# A nanobody against an Hpt domain from Vibrionaceae

The nanobody covered a largely helical surface of an Hpt domain-containing protein from Vibrionaceae, where leucine, isoleucine and phenylalanine side chains lay among glutamines and basic residues. Every structure and binding outcome described here was predicted by computation, and none was measured.

Target sequence: MYVIDEHLFTKATGVTYQSPQGLLFRQIAVRSLQKIEQDIPHSQELTKQLAHKVKGIALSCGMSDIARICSKVESYDRVINAKIAKNILSNKVKVMIQLCES

Starting nanobody (VHH): QVQLVESGGGPVEAGGSLRLSCAASGRISSSLIMAWFRQAPGKEREFLSVLYWSDGTTSIADSVKGRFTMSRDPAKITVYLQMNGLKPEDTAVYYCAAVRNPLSDITAGRPLNFDWGQGTQVTVSS

Backbone model:
């Protein structure tokens, strides 16, 4: 089960998860993730670059387990089939949106 | 750094309307976001709305949805908060905030850097 570590969220963002600035941060993150999700099927970006973006958002939101998965996709981009990598990233992006909205 | 100047606050009767303005200047980016917050006496600051400058889309907090809307003047770097059906509990200092490159900061794992205006007082009499 994936969770947001609120301590890591505060460390990464400088604001607490429940604060008004934290709420704004989470809304910005959701918007960014939604755009990434929409772009994944048609993206001309390398899967390494997509994984790096998703990893950055996961780290900022205190989602260390998801960040680790994205780091693996990033590191093995030339070994992993691009369709499989995009499916992994799309699945994690959907989970990340749900976590930021809860 | 983005400089922000709010205006348009003041006294208003319950049920009335006000439009707040926030003019931005300084180091502007096409990825700028601008947001409204408020703080009533003795309460914590509350998020109200955000506008994404790149495409003009907005999001409004549930507590004021249906009464407040956010908009922009693309010819000026200015956002507005239209407040309708005002109630005494809307009495607060209203703050404008900006973040220059929120997507770049978030994807890099960096904290957002908020620039704040001075605030404008809204007082709703019953």

Residues are numbered sequentially along each chain, without an antibody numbering scheme. In the starting model, the binder's framework residues Phe37 and Phe47 lay over target Pro20 and Leu24. CDR2 faced target Gln27, Ile28 and Arg31, while CDR3 reached across target Phe25 toward Ile57 and Ser60. Each variant was made from, and compared with, the best design at that point, called the reference.

## Y52M/T107Y

Binder Tyr52, in CDR2, lay against target Ile28 and Arg31, and Thr107, in CDR3, touched target Ile57. With methionine and tyrosine in their places, predicted affinity was lower, and the starting design remained the reference. The model could not place this variant reliably. Losing one ring or crowding in another could have been responsible, but the two replacements could not be separated.

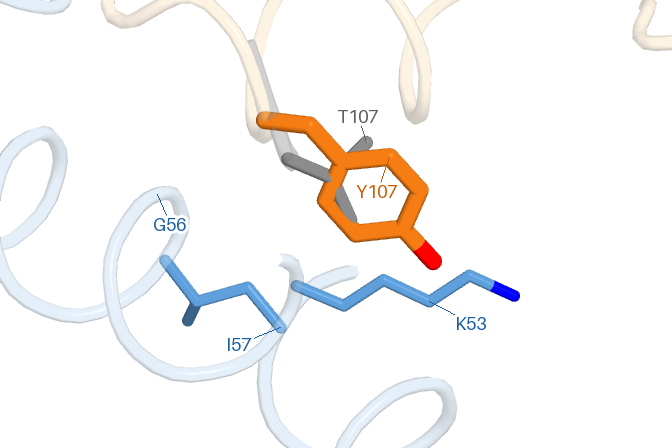
T107Y beside target Lys53, Gly56 and Ile57, with the old side chain in gray, the new one in orange and target residues in blue. Each close-up shows one of several predicted models, with close polar atoms joined by dashes; the discussion ignores those that don't recur across predictions.

## F114R

Phe114, in the binder's CDR3, rested on target Gln21 and Leu24. Arginine here was predicted to weaken binding and was not kept. It retained the contact with Gln21 but lost Leu24, although binder Thr57 gained a hydrogen bond to target Arg31. A charged side chain was probably a poor cover for the nonpolar leucine.

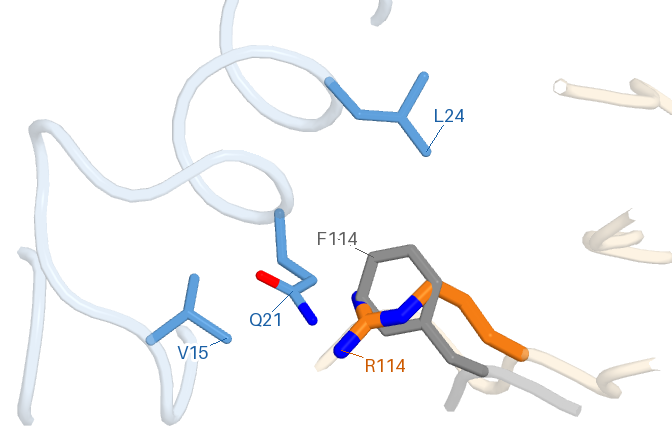
F114R with target Val15, Gln21 and Leu24.

## Y52E/P111S

Glutamate replaced binder Tyr52, the neighbor of target Ile28 and Arg31, and serine replaced CDR3 Pro111, which touched target Thr13. By the model, this variant was less likely to bind, and it was dropped. No dependable binding geometry emerged. A glutamate might have paired with Arg31, but it would cover Ile28 poorly, and removing the proline may also have loosened CDR3.

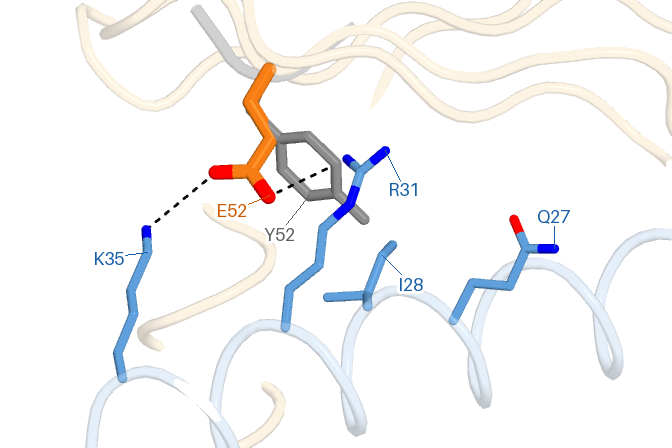
Y52E with target Gln27, Ile28, Arg31 and Lys35.

## D55S

Binder Asp55, in CDR2, formed a salt bridge with target Arg31. Predicted affinity fell when it became serine, so the aspartate stayed. Ser55 still hydrogen-bonded to the arginine, which suggested that the negative charge supplied something a neutral hydroxyl could not.

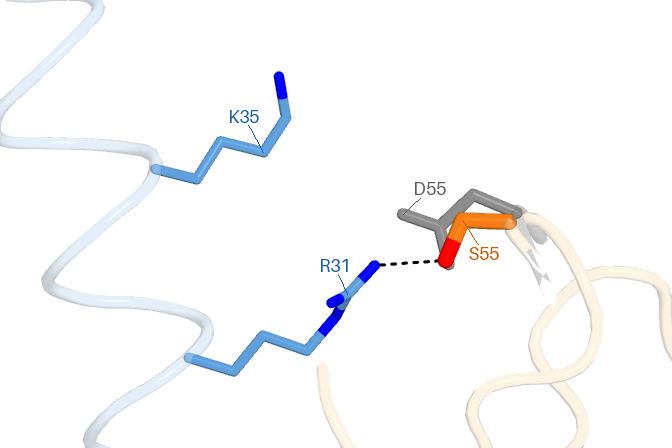
D55S with target Arg31 and Lys35.

## L103F

Leu103, in the binder's CDR3, only grazed target Ser32. Phenylalanine was predicted to strengthen binding, and this variant became the reference. The ring settled among target Phe25, Ile28, Ala29, Ser32, Ile57 and Ser60. Binder Pro102 also reached target Phe25 and binder Thr57 hydrogen-bonded to target Arg31, while binder Pro111 lost its packing against target Thr13. The broad, flat ring apparently filled a mostly nonpolar hollow between helices that leucine had left open.

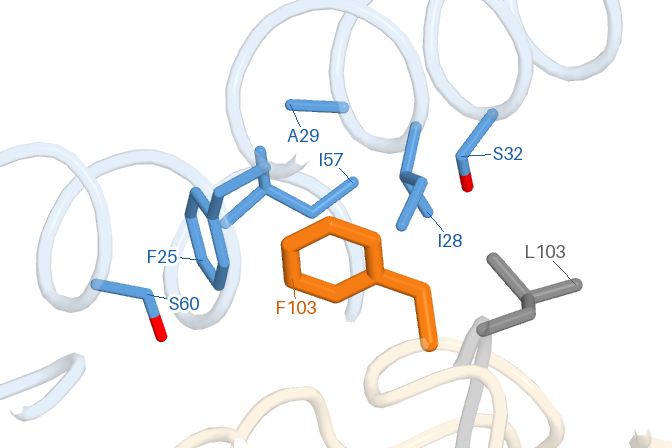
L103F with target Phe25, Ile28, Ala29, Ser32, Ile57 and Ser60.

## S59H

Binder Ser59, in CDR2, made a hydrogen bond to target Gln27. Histidine gave a higher predicted affinity and joined Phe103 in the reference. The hydrogen bond gave way to packing against the same glutamine. The larger contact surface of a ring may have been worth more than a small polar interaction that water could also satisfy.

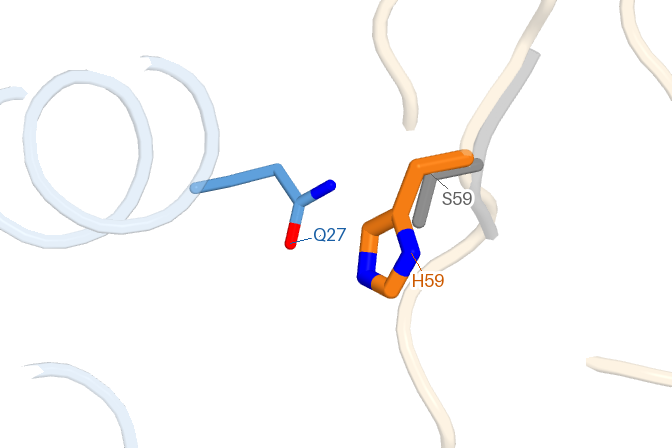
S59H with target Gln27.

## T57N

In the reference, binder Thr57 of CDR2 hydrogen-bonded to target Arg31. Asparagine left predicted affinity about the same and was not adopted. Asn57 made no lasting contact, but binder Ser54 took up a hydrogen bond to Arg31, and binder Ile106 touched target Lys53. The arginine seemed able to change partners within CDR2 at little cost.

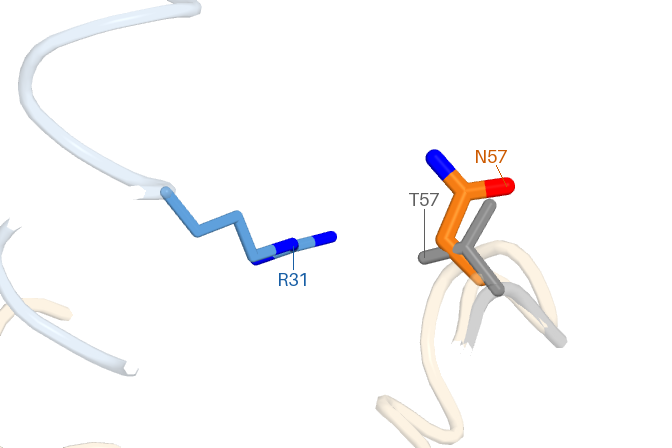
T57N with target Arg31.

## T57N/I106V

The same replacement of binder Thr57, the partner of target Arg31, was combined with valine at CDR3 Ile106, which by then had no steady hold on the target. The model found the variant about as likely to bind as the reference, which stood. Neither new side chain engaged the target, and binder Ala35 met target Leu24. This time no substitute hydrogen bond appeared, so the one from Thr57 looked dispensable.

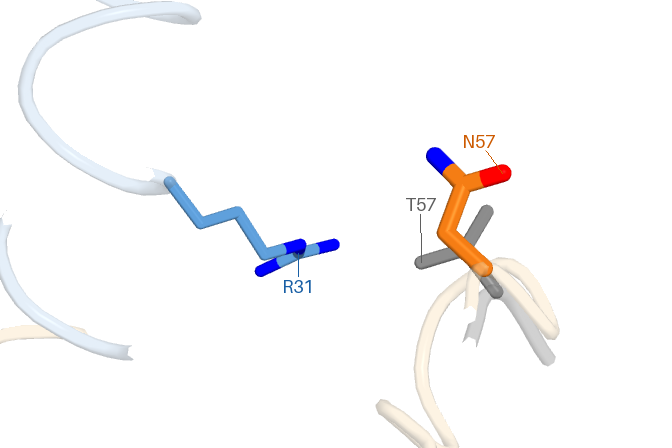
T57N with target Arg31.

## Y52T

Binder Tyr52, still against target Ile28 and Arg31, was changed to threonine on its own. The replacement was predicted to weaken binding and was discarded. Thr52 lost Ile28 and only brushed Arg31. New packing of binder Ala35 against target Leu24, and of binder Thr57 against Arg31, did not compensate. Threonine was probably too short to span the surface that the ring had covered.

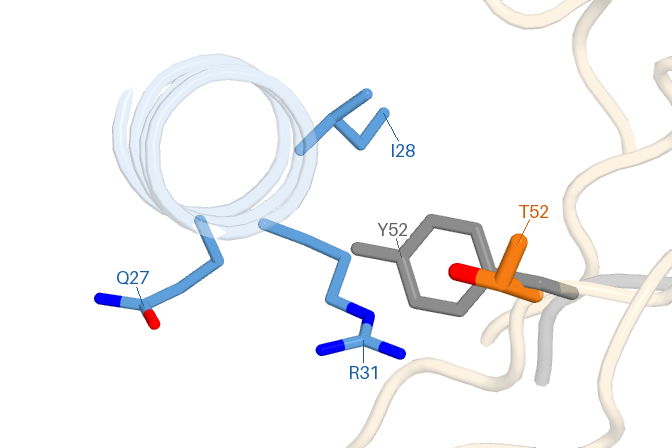
Y52T with target Gln27, Ile28 and Arg31.

## T107S/F114L

In the binder's CDR3, Thr107 no longer made a regular target contact, while Phe114 lay on target Gln21 and Leu24. With serine and leucine respectively, predicted affinity rose, and both replacements entered the reference. Ser107 stayed clear of the target, and Leu114 kept both of the ring's partners. Binder Ala35 gained contact with Leu24, and binder Leu112 with Gln21.

Unlike arginine, leucine preserved a nonpolar cover for Leu24, and its smaller size may have let its neighbors settle closer. Neither replacement was tried alone, however, so the credit belonged to the pair.

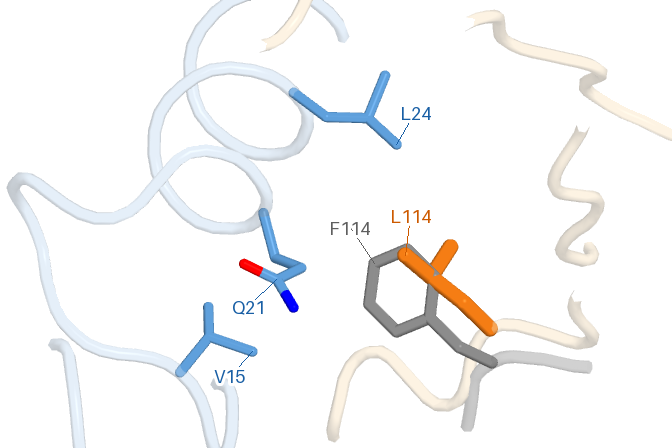
F114L with target Val15, Gln21 and Leu24.

## I106V

In the new reference, binder Ile106 touched target His52. Shortening it to valine made no appreciable difference to predicted affinity, and isoleucine was retained. Val106 lost the histidine, and binder Phe103 lost its contact with target Ser32. Both contacts were evidently minor, in keeping with the earlier tolerance of valine here.

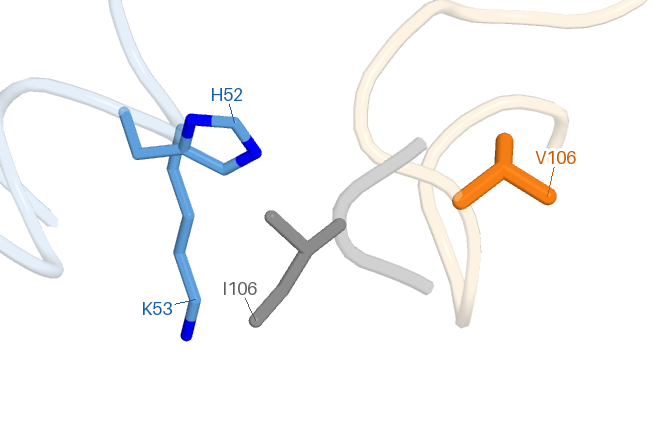
I106V with target His52 and Lys53.

## L32I

Binder Leu32, in CDR1, had no persistent contact with the target. Isoleucine was predicted neither to strengthen nor to weaken binding, and the reference was unchanged. The new side chain also stayed off the target, so moving its branch point presumably mattered little.

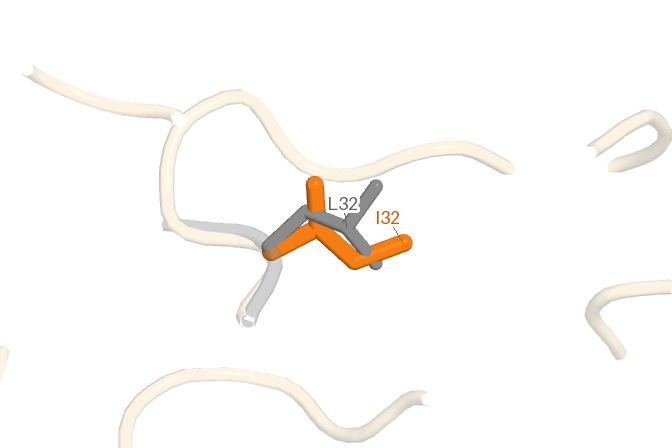
L32I, with no target residue near enough to be drawn.

## Y52V

Binder Tyr52 now hydrogen-bonded to the backbone of target Gln27 as well as lying against Ile28 and Arg31. With valine, the binder was less likely to bind, by the model, and the tyrosine stayed. Val52 touched only Arg31. Binder Asp55 lost its salt bridges to target Arg31 and Lys35, and binder Leu114 lost target Gln21, although binder Phe47 gained Gln27.

As with threonine, a short branched side chain failed to reach Ile28. The ring may also have helped hold CDR2 in position for the salt bridges.

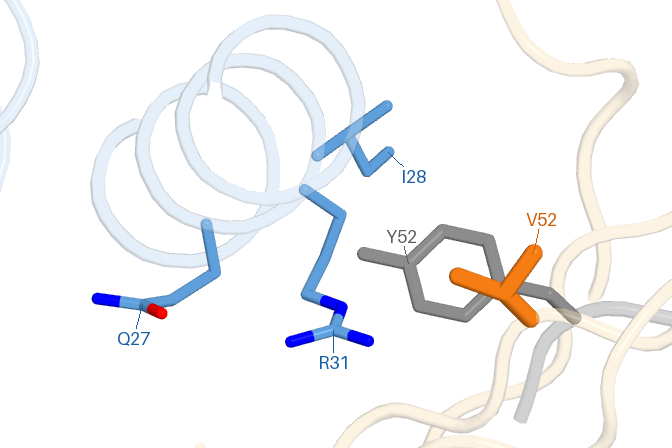
Y52V with target Gln27, Ile28 and Arg31.

## T57N/A108S

Asparagine again replaced binder Thr57, which hydrogen-bonded to target Arg31, and serine replaced CDR3 Ala108, which just skimmed target Ser60. Predicted affinity was essentially unchanged, and neither was carried forward. Neither new residue held a target contact, so the interactions given up appeared to be peripheral.

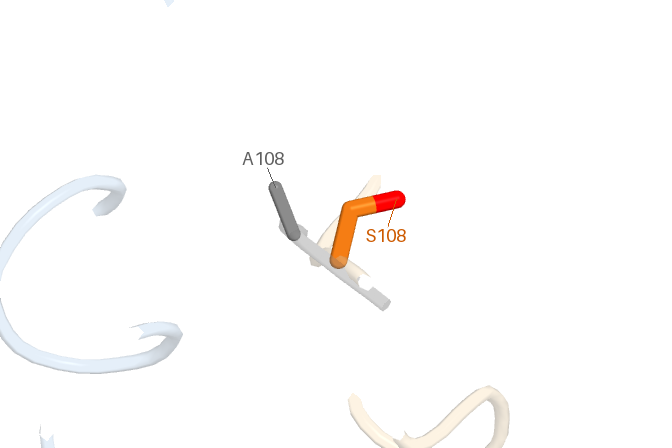
A108S, with no target residue within drawing range.

## M34L

Binder Met34, in CDR1, made no consistent target contact. Leucine left the modelled likelihood of binding about where it was, and methionine was kept. Leu34 was likewise out of contact. This position usually points into the nanobody core, where one medium-sized nonpolar residue can often stand in for another.

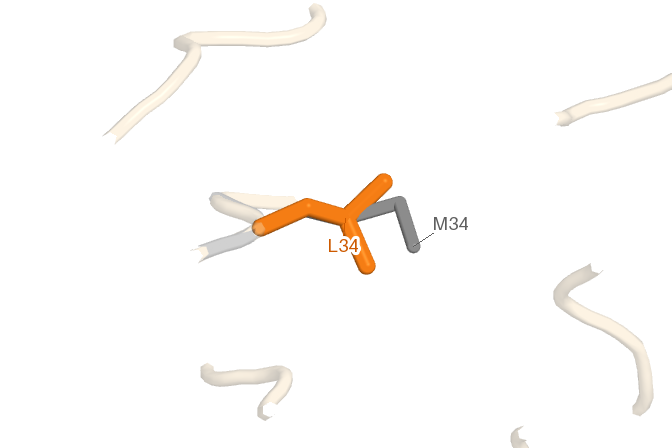
M34L, with no target residue close enough to appear.

## N101L/G109E

In the binder's CDR3, Asn101 lightly touched target Ile28 and Arg31, and the backbone of Gly109 hydrogen-bonded to target Ser60. Replacing them with leucine and glutamate was predicted to weaken binding, and the variant was set aside. Neither new residue engaged the target. Binder Pro102 also lost target Phe25 and Ile28, and binder Phe103 lost Ser60.

These losses suggested a change in the loop's shape or placement. Glycine permits unusual backbone angles and asparagine often stabilizes turns, so either replacement could have caused it.

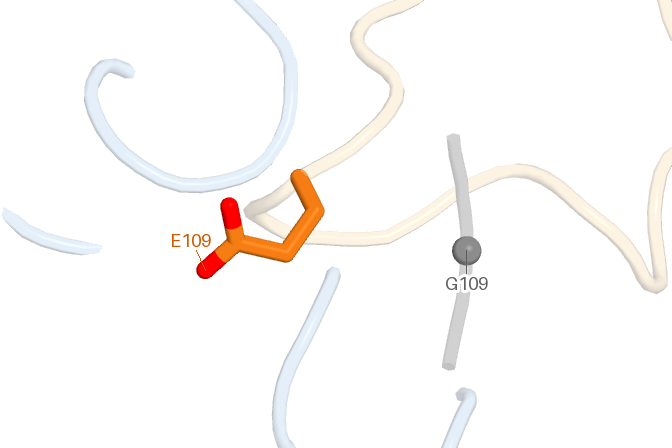
G109E, with the old binder laid onto the new pose and no target residue close enough to be drawn.

## F103M/P111Q

Binder Phe103 occupied the hollow lined by target Phe25, Ile28, Ala29, Ser32, Ile57 and Ser60, while binder Pro111 made only glancing contact with target Ala12, Thr13 and Gly14. The variant with methionine and glutamine had lower predicted affinity and did not displace the reference.

Met103 kept only Phe25, and binder Ile106 moved against target Phe25, Ile28 and Ala29. Gln111 touched Thr13 and hydrogen-bonded to the backbone of target Lys11. However, binder Pro102 lost Phe25 and Ile28, and binder Gly109 lost its hydrogen bond to Ser60. Flexible methionine probably filled the hollow less well than the ring, though removal of the proline may have contributed to the rearrangement.

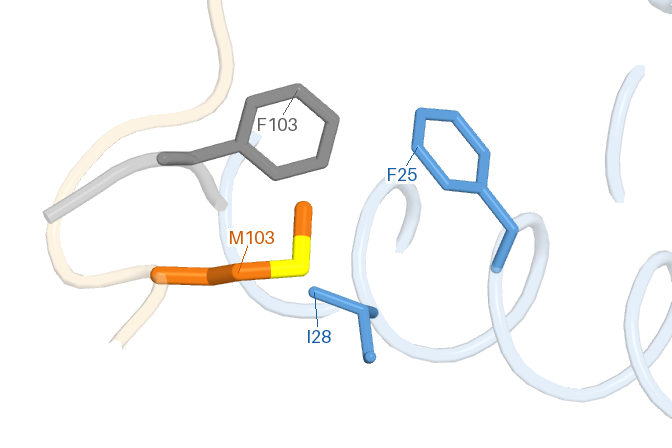
F103M with target Phe25 and Ile28, the old binder laid onto the new pose.

## The final design

The best design overall carried S59H/L103F/T107S/F114L. Its predicted affinity was far higher than that of the starting nanobody, and its interface was modelled with confidence.

Final sequence: QVQLVESGGGPVEAGGSLRLSCAASGRISSSLIMAWFRQAPGKEREFLSVLYWSDGTTHIADSVKGRFTMSRDPAKITVYLQMNGLKPEDTAVYYCAAVRNPFSDISAGRPLNLDWGQGTQVTVSS

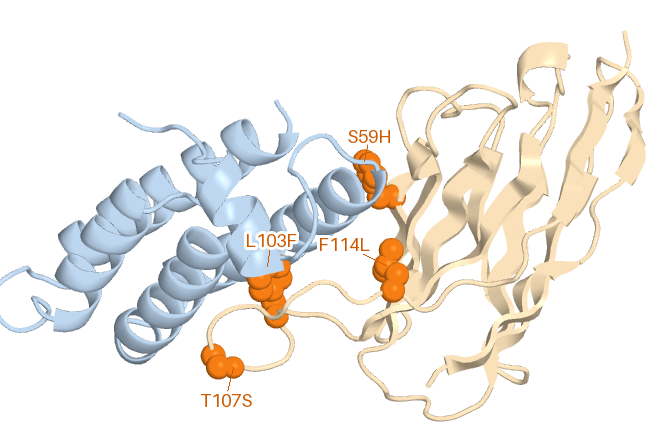
The whole final complex, with the target in pale blue, the binder in pale orange and the side chains that differ from the start as orange spheres.

## What the predictions favored

The predictions favored close nonpolar cover of target Leu24, Phe25 and Ile28. An aromatic ring at binder position 103 suited the hollow between target Phe25, Ile28 and Ile57, with binder Pro102 alongside. Binder position 114 called for a nonpolar side chain over target Leu24, and leucine paired with Ser107 did best. Binder Phe37, Phe47 and Val50 also covered that leucine, though they were never varied.

On the polar side, the model preferred binder Tyr52 across target Gln27, Ile28 and Arg31, a negative charge at binder position 55 facing target Arg31 and Lys35, and histidine over serine at binder position 59 against Gln27. Binder positions 32, 34, 57, 106 and 108 tolerated the conservative replacements tried, without predicted gain.

The predictions argued against shortening binder Tyr52, neutralizing Asp55 or placing arginine at position 114. They also counseled caution with binder Asn101, Gly109 and Pro111, which may have shaped CDR3, although each was changed only alongside another residue.